# Fitting a nanobody to a winged helix-turn-helix regulator

This site asks a binder to handle two kinds of chemistry at once. One loop presents aromatic and aliphatic side chains beside small hydroxyl groups, while lysines and a glutamate add charges nearby. Covering the oily surface without stranding the polar groups is the problem.

The target is a winged helix-turn-helix transcriptional regulator from Blautia, possibly a single domain of it, and the binder is a 118-residue nanobody. All structures and binding outcomes here are computed, and none has been measured.

Target sequence: MLNRKDFLFMKILYKEKCTSYFISMTMREVAAEVGTSKSTVYRSFLKLLEKGLIKKGCLSEKAETYYLTEKGIKTIENGGYEEC

Starting nanobody: QVKLEESGGGLVQAGGSLRLSCAASGRLSSNVAYGWFRQTPGKERELVAAIDLKYGSIHYADSVKGRFTISRDNAKSTVYLQMNSLKPEDTAVYYCAAHDVETDDLYWGPGTQVTVSS

Predicted starting complex, target first:
Amino acid sequence: MLNRKDFLFMKILYKEKCTSYFISMTMREVAAEVGTSKSTVYRSFLKLLEKGLIKKGCLSEKAETYYLTEKGIKTIENGGYEEC
Amino acid sequence: QVKLEESGGGLVQAGGSLRLSCAASGRLSSNVAYGWFRQTPGKERELVAAIDLKYGSIHYADSVKGRFTISRDNAKSTVYLQMNSLKPEDTAVYYCAAHDVETDDLYWGPGTQVTVSS
């Protein structure tokens, strides 16, 4: 089940156009954008990866990056504002 | 089967310019992004520039910002990397890659050598 933080992190990826293997963000970059810890982003990203809503992109200076899949984009565009 | 082929590499003096081309053949979806990577011997490939053809976003590595420009033609079958103000440290094999986001397929070209002499 997706909570408010899960949608917030997906919305950051969406806003930054992180929608492909090549254009993607590190967990550190997402955490900095939100003003939260990397570990909070990590716990959310594990769930998002499992659900196929994000995938790993190309490495950025040896750091893992992540981007929204087509499923992730549709999730944001179709219902990202709804209360869970 | 989608194939990518780079061209435009070669030897150039420091401060010079080259334009790399990446021609795609075969069927790609309407949701495609391209990336230019480079690799020196003994190092990992690094992303240099990327363009998302559906959403129009563009990304550059910090090391090339202001010097390199990624672009595409009107037919969207060819992607370019304009490399200006070249430095010896830009010497590498440059690879074009395409990510068909709809099919989730990743394609790589064979690479083209760029050598920048002092």

Residues are numbered sequentially along each chain, without an antibody numbering scheme, and belong to the nanobody unless labelled as the target's. Each design is compared with the parent sequence, the best one so far.

## Design 1

Three substitutions come together: alanine 33 to serine in CDR1, and aspartate 52 to histidine and serine 57 to tyrosine in CDR2. Ala33 rests against target Phe22, Asp52 hydrogen-bonds to target Thr19, and Ser57 touches target Lys17.

If tested, this combination should come out ahead of the starting sequence, and it becomes the parent. Ser33 adds a hydrogen bond to target Ser20, His52 bonds to the backbone of target Thr19, and Tyr57 spans target Lys17 and Thr19. Tyr55 also gains a hydrogen bond to target Glu70. Better polar pairing may explain the gain, but no single substitution can take the credit.

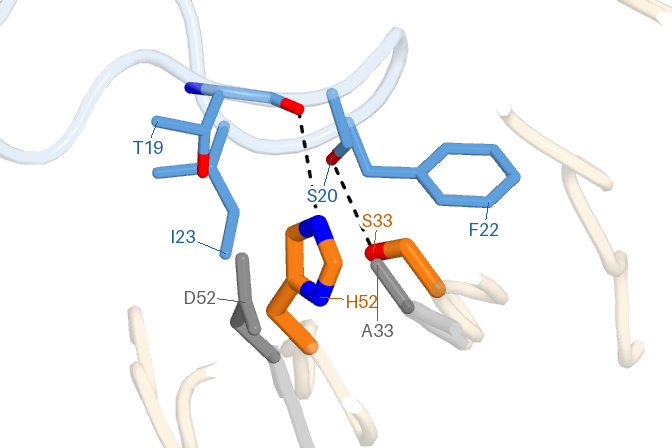
Aspartate 52 to histidine and alanine 33 to serine near target Thr19, Ser20 and Phe22, with old side chains gray, new ones orange and target residues blue. Here and below, any dashes link polar atoms that lie close in one sampled model; the text follows the consensus of the predictions, so the two can differ.

## Design 2

The substitution is tyrosine 34 to tryptophan, at a CDR1 position that only grazes target Phe22.

The resulting binder is predicted to underperform the parent sequence. Trp34 remains just as peripheral, and framework Glu44 gains a salt bridge to target Lys62. The contacts do not explain the decline.

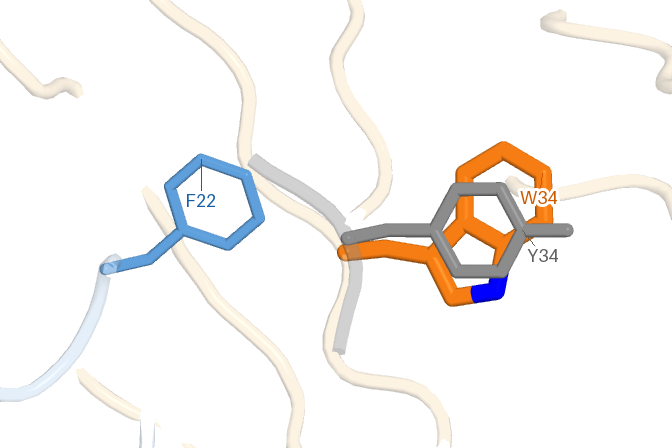
Tyrosine 34 to tryptophan, with target Phe22.

## Design 3

This design combines asparagine 31 to serine, serine 33 to tyrosine and tyrosine 55 to phenylalanine. Asn31 and Tyr55 hydrogen-bond to target Glu70, and Ser33 to target Ser20.

The set is predicted to be strongly unfavorable for binding. Ser31 and Phe55 make no lasting contact, Tyr33 trades its position's hydrogen bond for packing, and His52 leaves target Thr19. The lost polar pairing is a plausible cause, though the substitutions cannot be separated here.

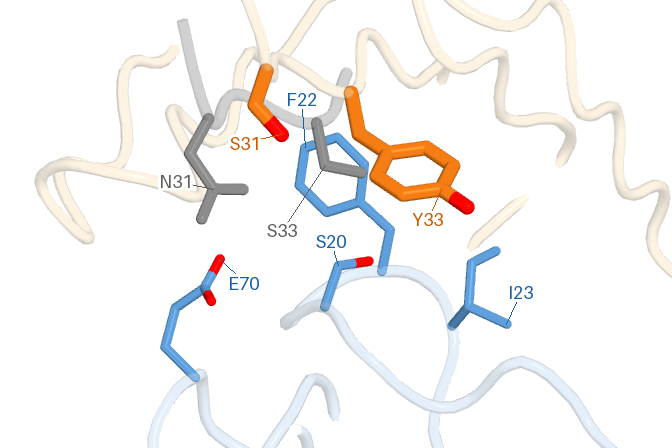
Serine 33 to tyrosine and asparagine 31 to serine, with target Ser20, Phe22, Ile23 and Glu70.

## Design 4

Next is tyrosine 57 to glutamate, replacing a ring that lies against target Lys17 and Thr19.

In terms of predicted binding, this is a step backward from the parent sequence. Glu57 touches target Lys17 and Ile23 but forms no salt bridge. A nearby opposite charge apparently does not guarantee a useful ion pair.

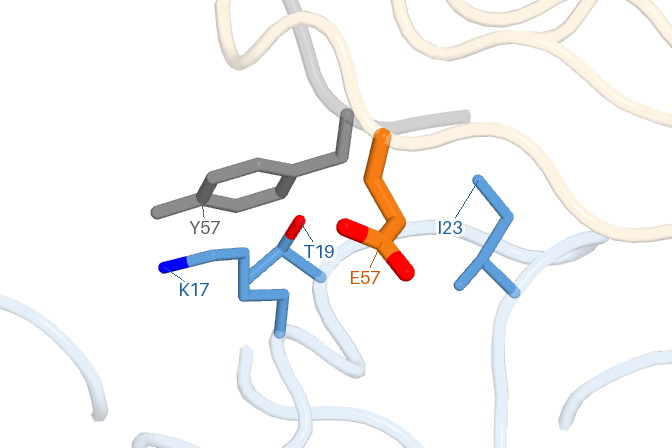
Tyrosine 57 to glutamate, with target Lys17, Thr19 and Ile23.

## Design 5

The substitutions are serine 33 to valine and, in CDR3, alanine 97 to leucine and leucine 106 to tryptophan. All three original residues touch target Phe22.

In the model, this variant looks like a much worse binder than the parent sequence. The larger side chains still reach target Phe22, but Val33 cannot hydrogen-bond to target Ser20, and His99 loses its bond to the backbone of target Tyr21. Their combined bulk may push the loop out of register.

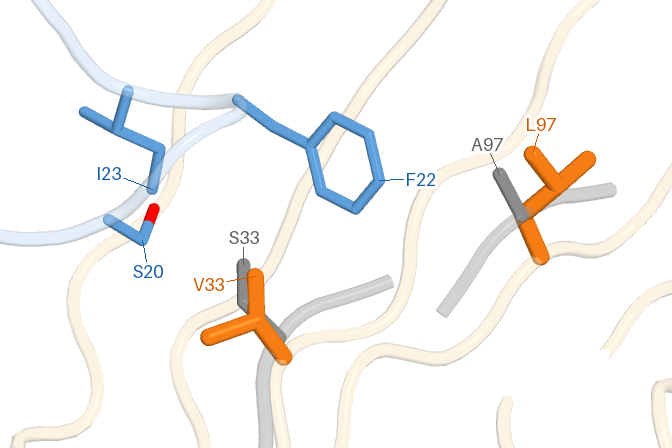
Serine 33 to valine and alanine 97 to leucine, with target Ser20, Phe22 and Ile23.

## Design 6

In CDR2, lysine 54 to isoleucine replaces a residue that forms a salt bridge with target Glu70.

If tested, it should fall far behind the parent sequence. Ile54 finds no stable partner, and His52 loses its bond to the backbone of target Thr19. The ion pair probably helps hold CDR2 in place.

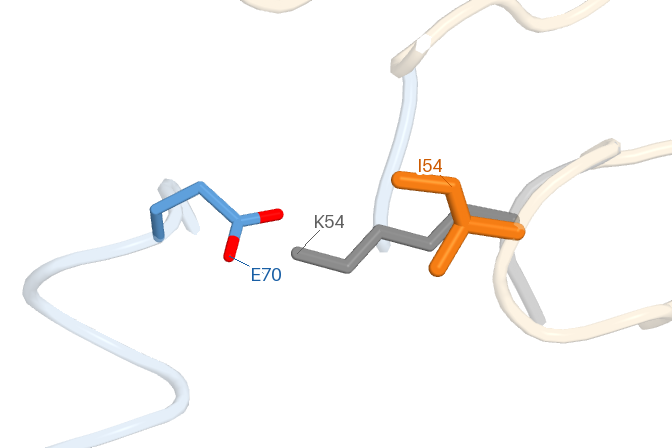
Lysine 54 to isoleucine, with target Glu70.

## Design 7

Glycine 35 to aspartate adds a side chain to a CDR1 position that hardly reaches target Phe22.

This binder is expected to underperform the parent sequence by a wide margin. Asp35 now presses against target Phe22, and His52 again loses its backbone bond. A carboxylate is costly to strip of water, and an aromatic ring likely offers little in return.

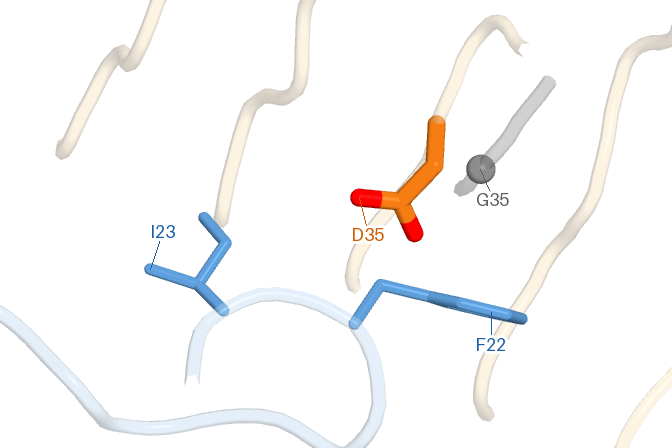
Glycine 35 to aspartate, with target Phe22 and Ile23.

## Design 8

Lysine 54 to leucine accompanies two CDR3 substitutions, histidine 99 to leucine and valine 101 to glutamate. Lys54 pairs with target Glu70, while Val101 sits at the fringe. His99 contacts target Ser20, Tyr21, Phe22 and Tyr67 and hydrogen-bonds to the Tyr21 backbone.

Together they are predicted to be highly unfavorable for binding. Glu101 gains a salt bridge to target Lys55 and a hydrogen bond to target Tyr67. However, Leu54 disengages, Leu99 keeps only packing with the two loop aromatics, and Asn31, Ser33 and His52 lose hydrogen bonds. The new contacts seem unable to replace the old network.

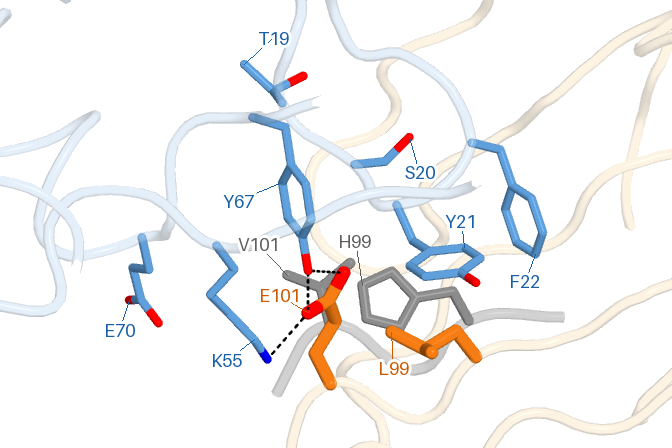
Histidine 99 to leucine and valine 101 to glutamate, with target Ser20, Tyr21, Phe22, Lys55 and Tyr67.

## Design 9

Glutamate 102 to lysine reverses a CDR3 charge that sits close to the like charge of target Glu70.

For predicted binding, this is a step down from the parent sequence. Lys102 makes no persistent contact, while His52 and Tyr55 lose hydrogen bonds to the target. Any relief from repulsion appears to be outweighed by these indirect losses.

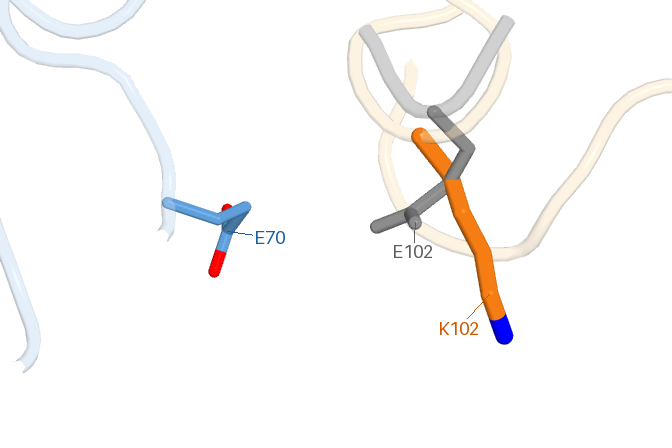
Glutamate 102 to lysine, with target Glu70.

## Design 10

Tyrosine 34 to leucine revisits the position that just brushes target Phe22.

The modelled variant looks like a far worse binder than the parent sequence. Leu34 stays marginal, and the contacts offer no explanation. Since tryptophan also fares poorly, Tyr34 may support the nanobody's own structure.

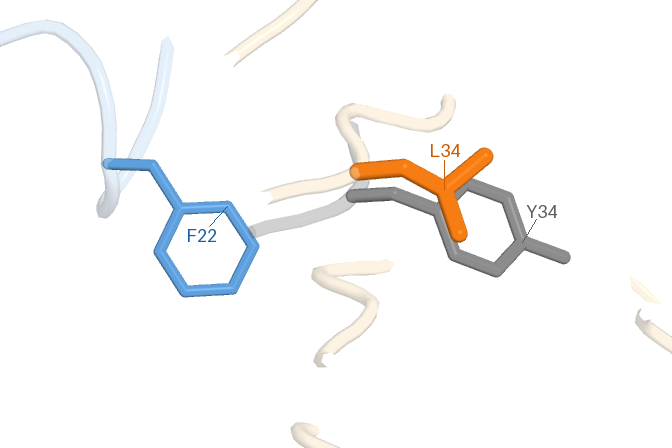
Tyrosine 34 to leucine, with target Phe22.

## Design 11

Leucine 106 to lysine alters a CDR3 residue lying against target Tyr21 and Phe22.

If tested, it should come out ahead of the parent sequence, so it is carried forward. Lys106 keeps contact with target Tyr21 alone, and Tyr55 shifts from target Thr19 toward Glu70. Lysine can lay its hydrocarbon stem along a ring while its charge stays in water, which may suit this position.

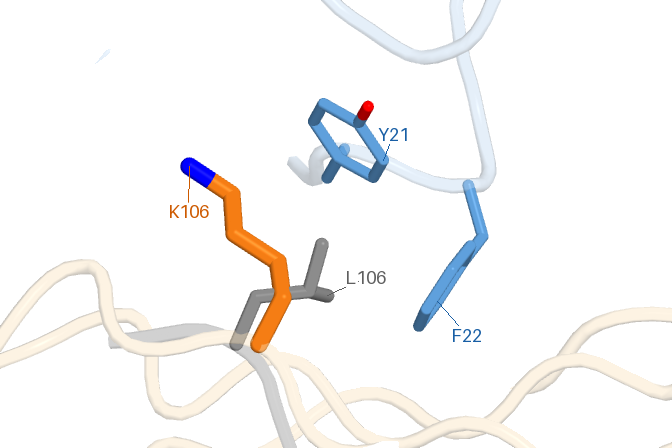
Leucine 106 to lysine, with target Tyr21 and Phe22.

## Design 12

Alanine 50 to leucine enlarges a CDR2 residue nestled against target Phe22 and Ile23.

The binder is predicted to perform far below the parent sequence. Leu50 touches the same residues, but His52 loses its bond to the backbone of target Thr19. A methyl group probably fills the available space already.

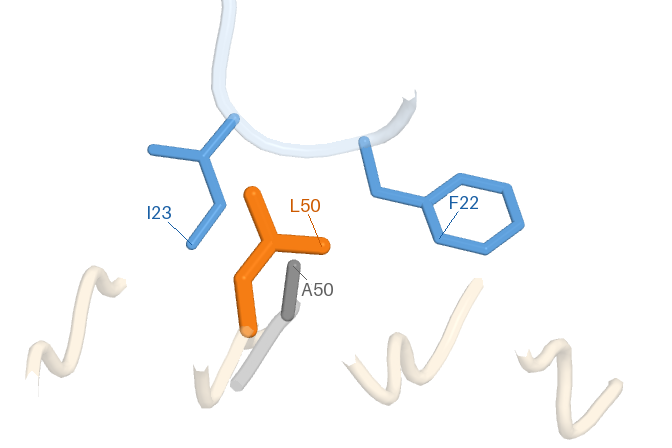
Alanine 50 to leucine, with target Phe22 and Ile23.

## Design 13

Tyrosine 57 to serine restores the starting residue, removing the ring beside target Lys17 and Thr19.

The substitution is predicted to be about neutral for binding, and the parent keeps Tyr57. Ser57 still touches target Lys17, while Tyr55 regains contact with target Thr19. The ring therefore seems dispensable in this background.

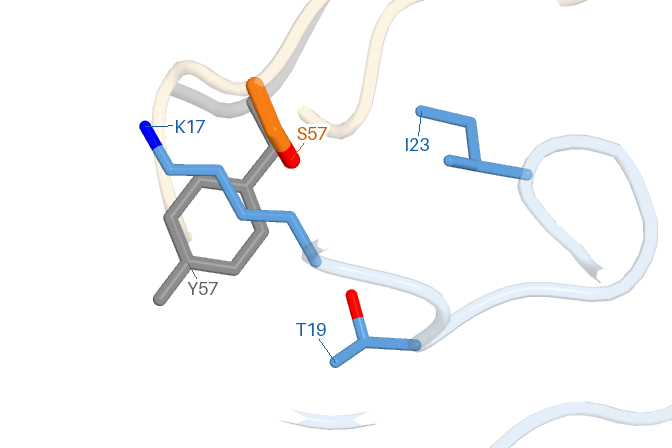
Tyrosine 57 to serine, with target Lys17, Thr19 and Ile23.

## Design 14

Tyrosine 55 to phenylalanine now appears alone. Tyr55 lies against target Glu70 and Ile73 and hydrogen-bonds to the glutamate.

In predicted binding, this is a long step backward from the parent sequence. Phe55 retains only target Ile73. Because the side chains differ by just a hydroxyl, its bond to target Glu70 is very likely important.

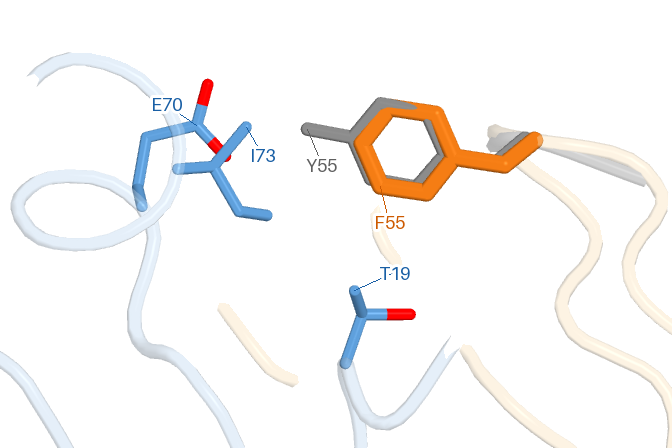
Tyrosine 55 to phenylalanine, with target Thr19, Glu70 and Ile73.

## Design 15

Tyrosine 57 to methionine puts a flexible chain where the ring meets target Lys17 and Thr19.

This variant looks, by prediction, like a much worse binder than the parent sequence. Met57 keeps both partners, but His52 loses its backbone bond and Glu102 approaches target Glu70. With serine tolerated and glutamate disfavored, long flexible chains here may unsettle their neighbors.

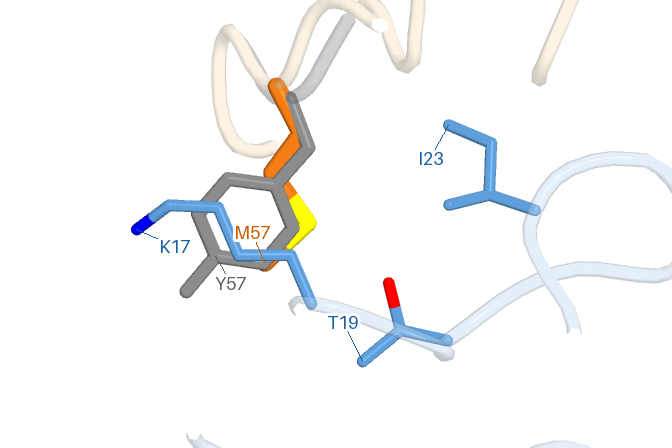
Tyrosine 57 to methionine, with target Lys17, Thr19 and Ile23.

## Design 16

Serine 33 to asparagine replaces the hydroxyl that bonds to target Ser20 with an amide.

If tested, it should finish behind the parent sequence. Asn33 meets target Phe22 instead, and His99 loses its backbone bond to target Tyr21 along with contacts to target Ser20 and Tyr67. This position seems to need small size as well as polarity.

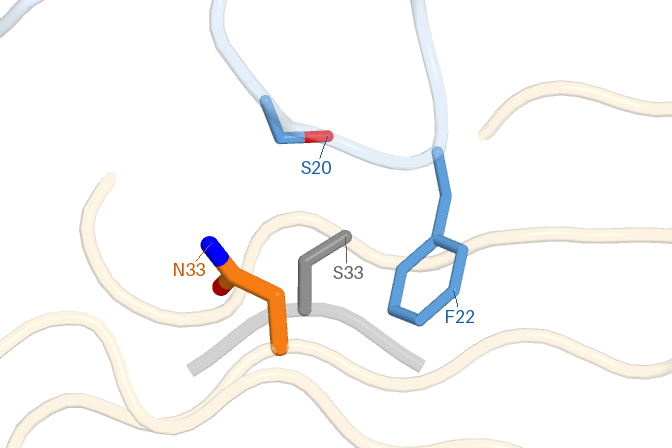
Serine 33 to asparagine, with target Ser20 and Phe22.

## Design 17

Aspartate 104 to asparagine neutralizes a CDR3 residue that forms a salt bridge with target Lys55.

The binder is predicted to outperform the parent sequence, and the substitution is kept. Asn104 only skims target Lys55 and Tyr67, so the contacts do not account for the gain. The ion pair may have returned less than it cost in desolvation.

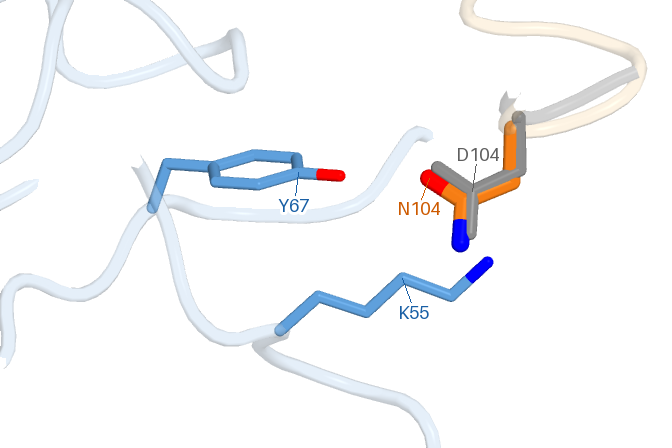
Aspartate 104 to asparagine, with target Lys55 and Tyr67.

## What this target wants

Design 17 is the best overall, carrying Ser33, His52, Tyr57, Asn104 and Lys106. Its modelled interface is confident, and it is predicted to bind far better than the starting nanobody.

Final sequence: QVKLEESGGGLVQAGGSLRLSCAASGRLSSNVSYGWFRQTPGKERELVAAIHLKYGYIHYADSVKGRFTISRDNAKSTVYLQMNSLKPEDTAVYYCAAHDVETNDKYWGPGTQVTVSS

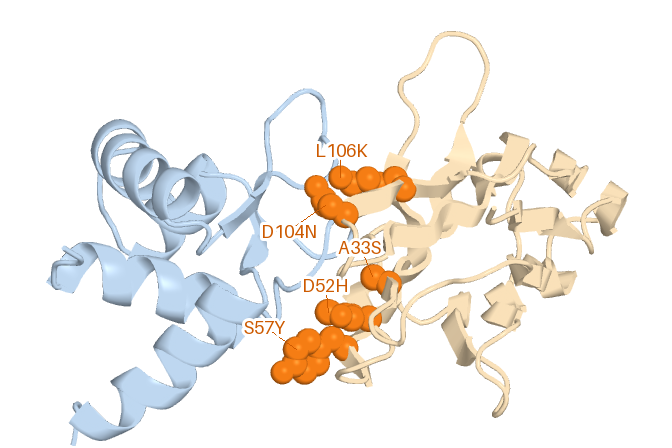
The final complex, with the target pale blue, the binder pale orange and side chains that differ from the start as orange spheres.

The predictions favor a snug seat for target Phe22, formed by framework Phe37 and Leu47 with small Ala50 and Ala97, and with glycine left at 35. Around it, they favor hydrogen bonds to the target loop: Ser33 to Ser20, His52 to Thr19, and His99 to the Tyr21 backbone. Target Glu70 is best met by Asn31, the charge of Lys54 and the hydroxyl of Tyr55, with those last two supported by single substitutions.

Toward the edges, the predictions prefer lysine at 106, neutral asparagine at 104, and tyrosine or serine at 57. They argue against added bulk or negative charge beside target Phe22, long flexible chains at 57, replacing Tyr34 and reversing the charge of Glu102. Above all, they disfavor new contacts that come at the expense of the polar network around the target loop and Glu70.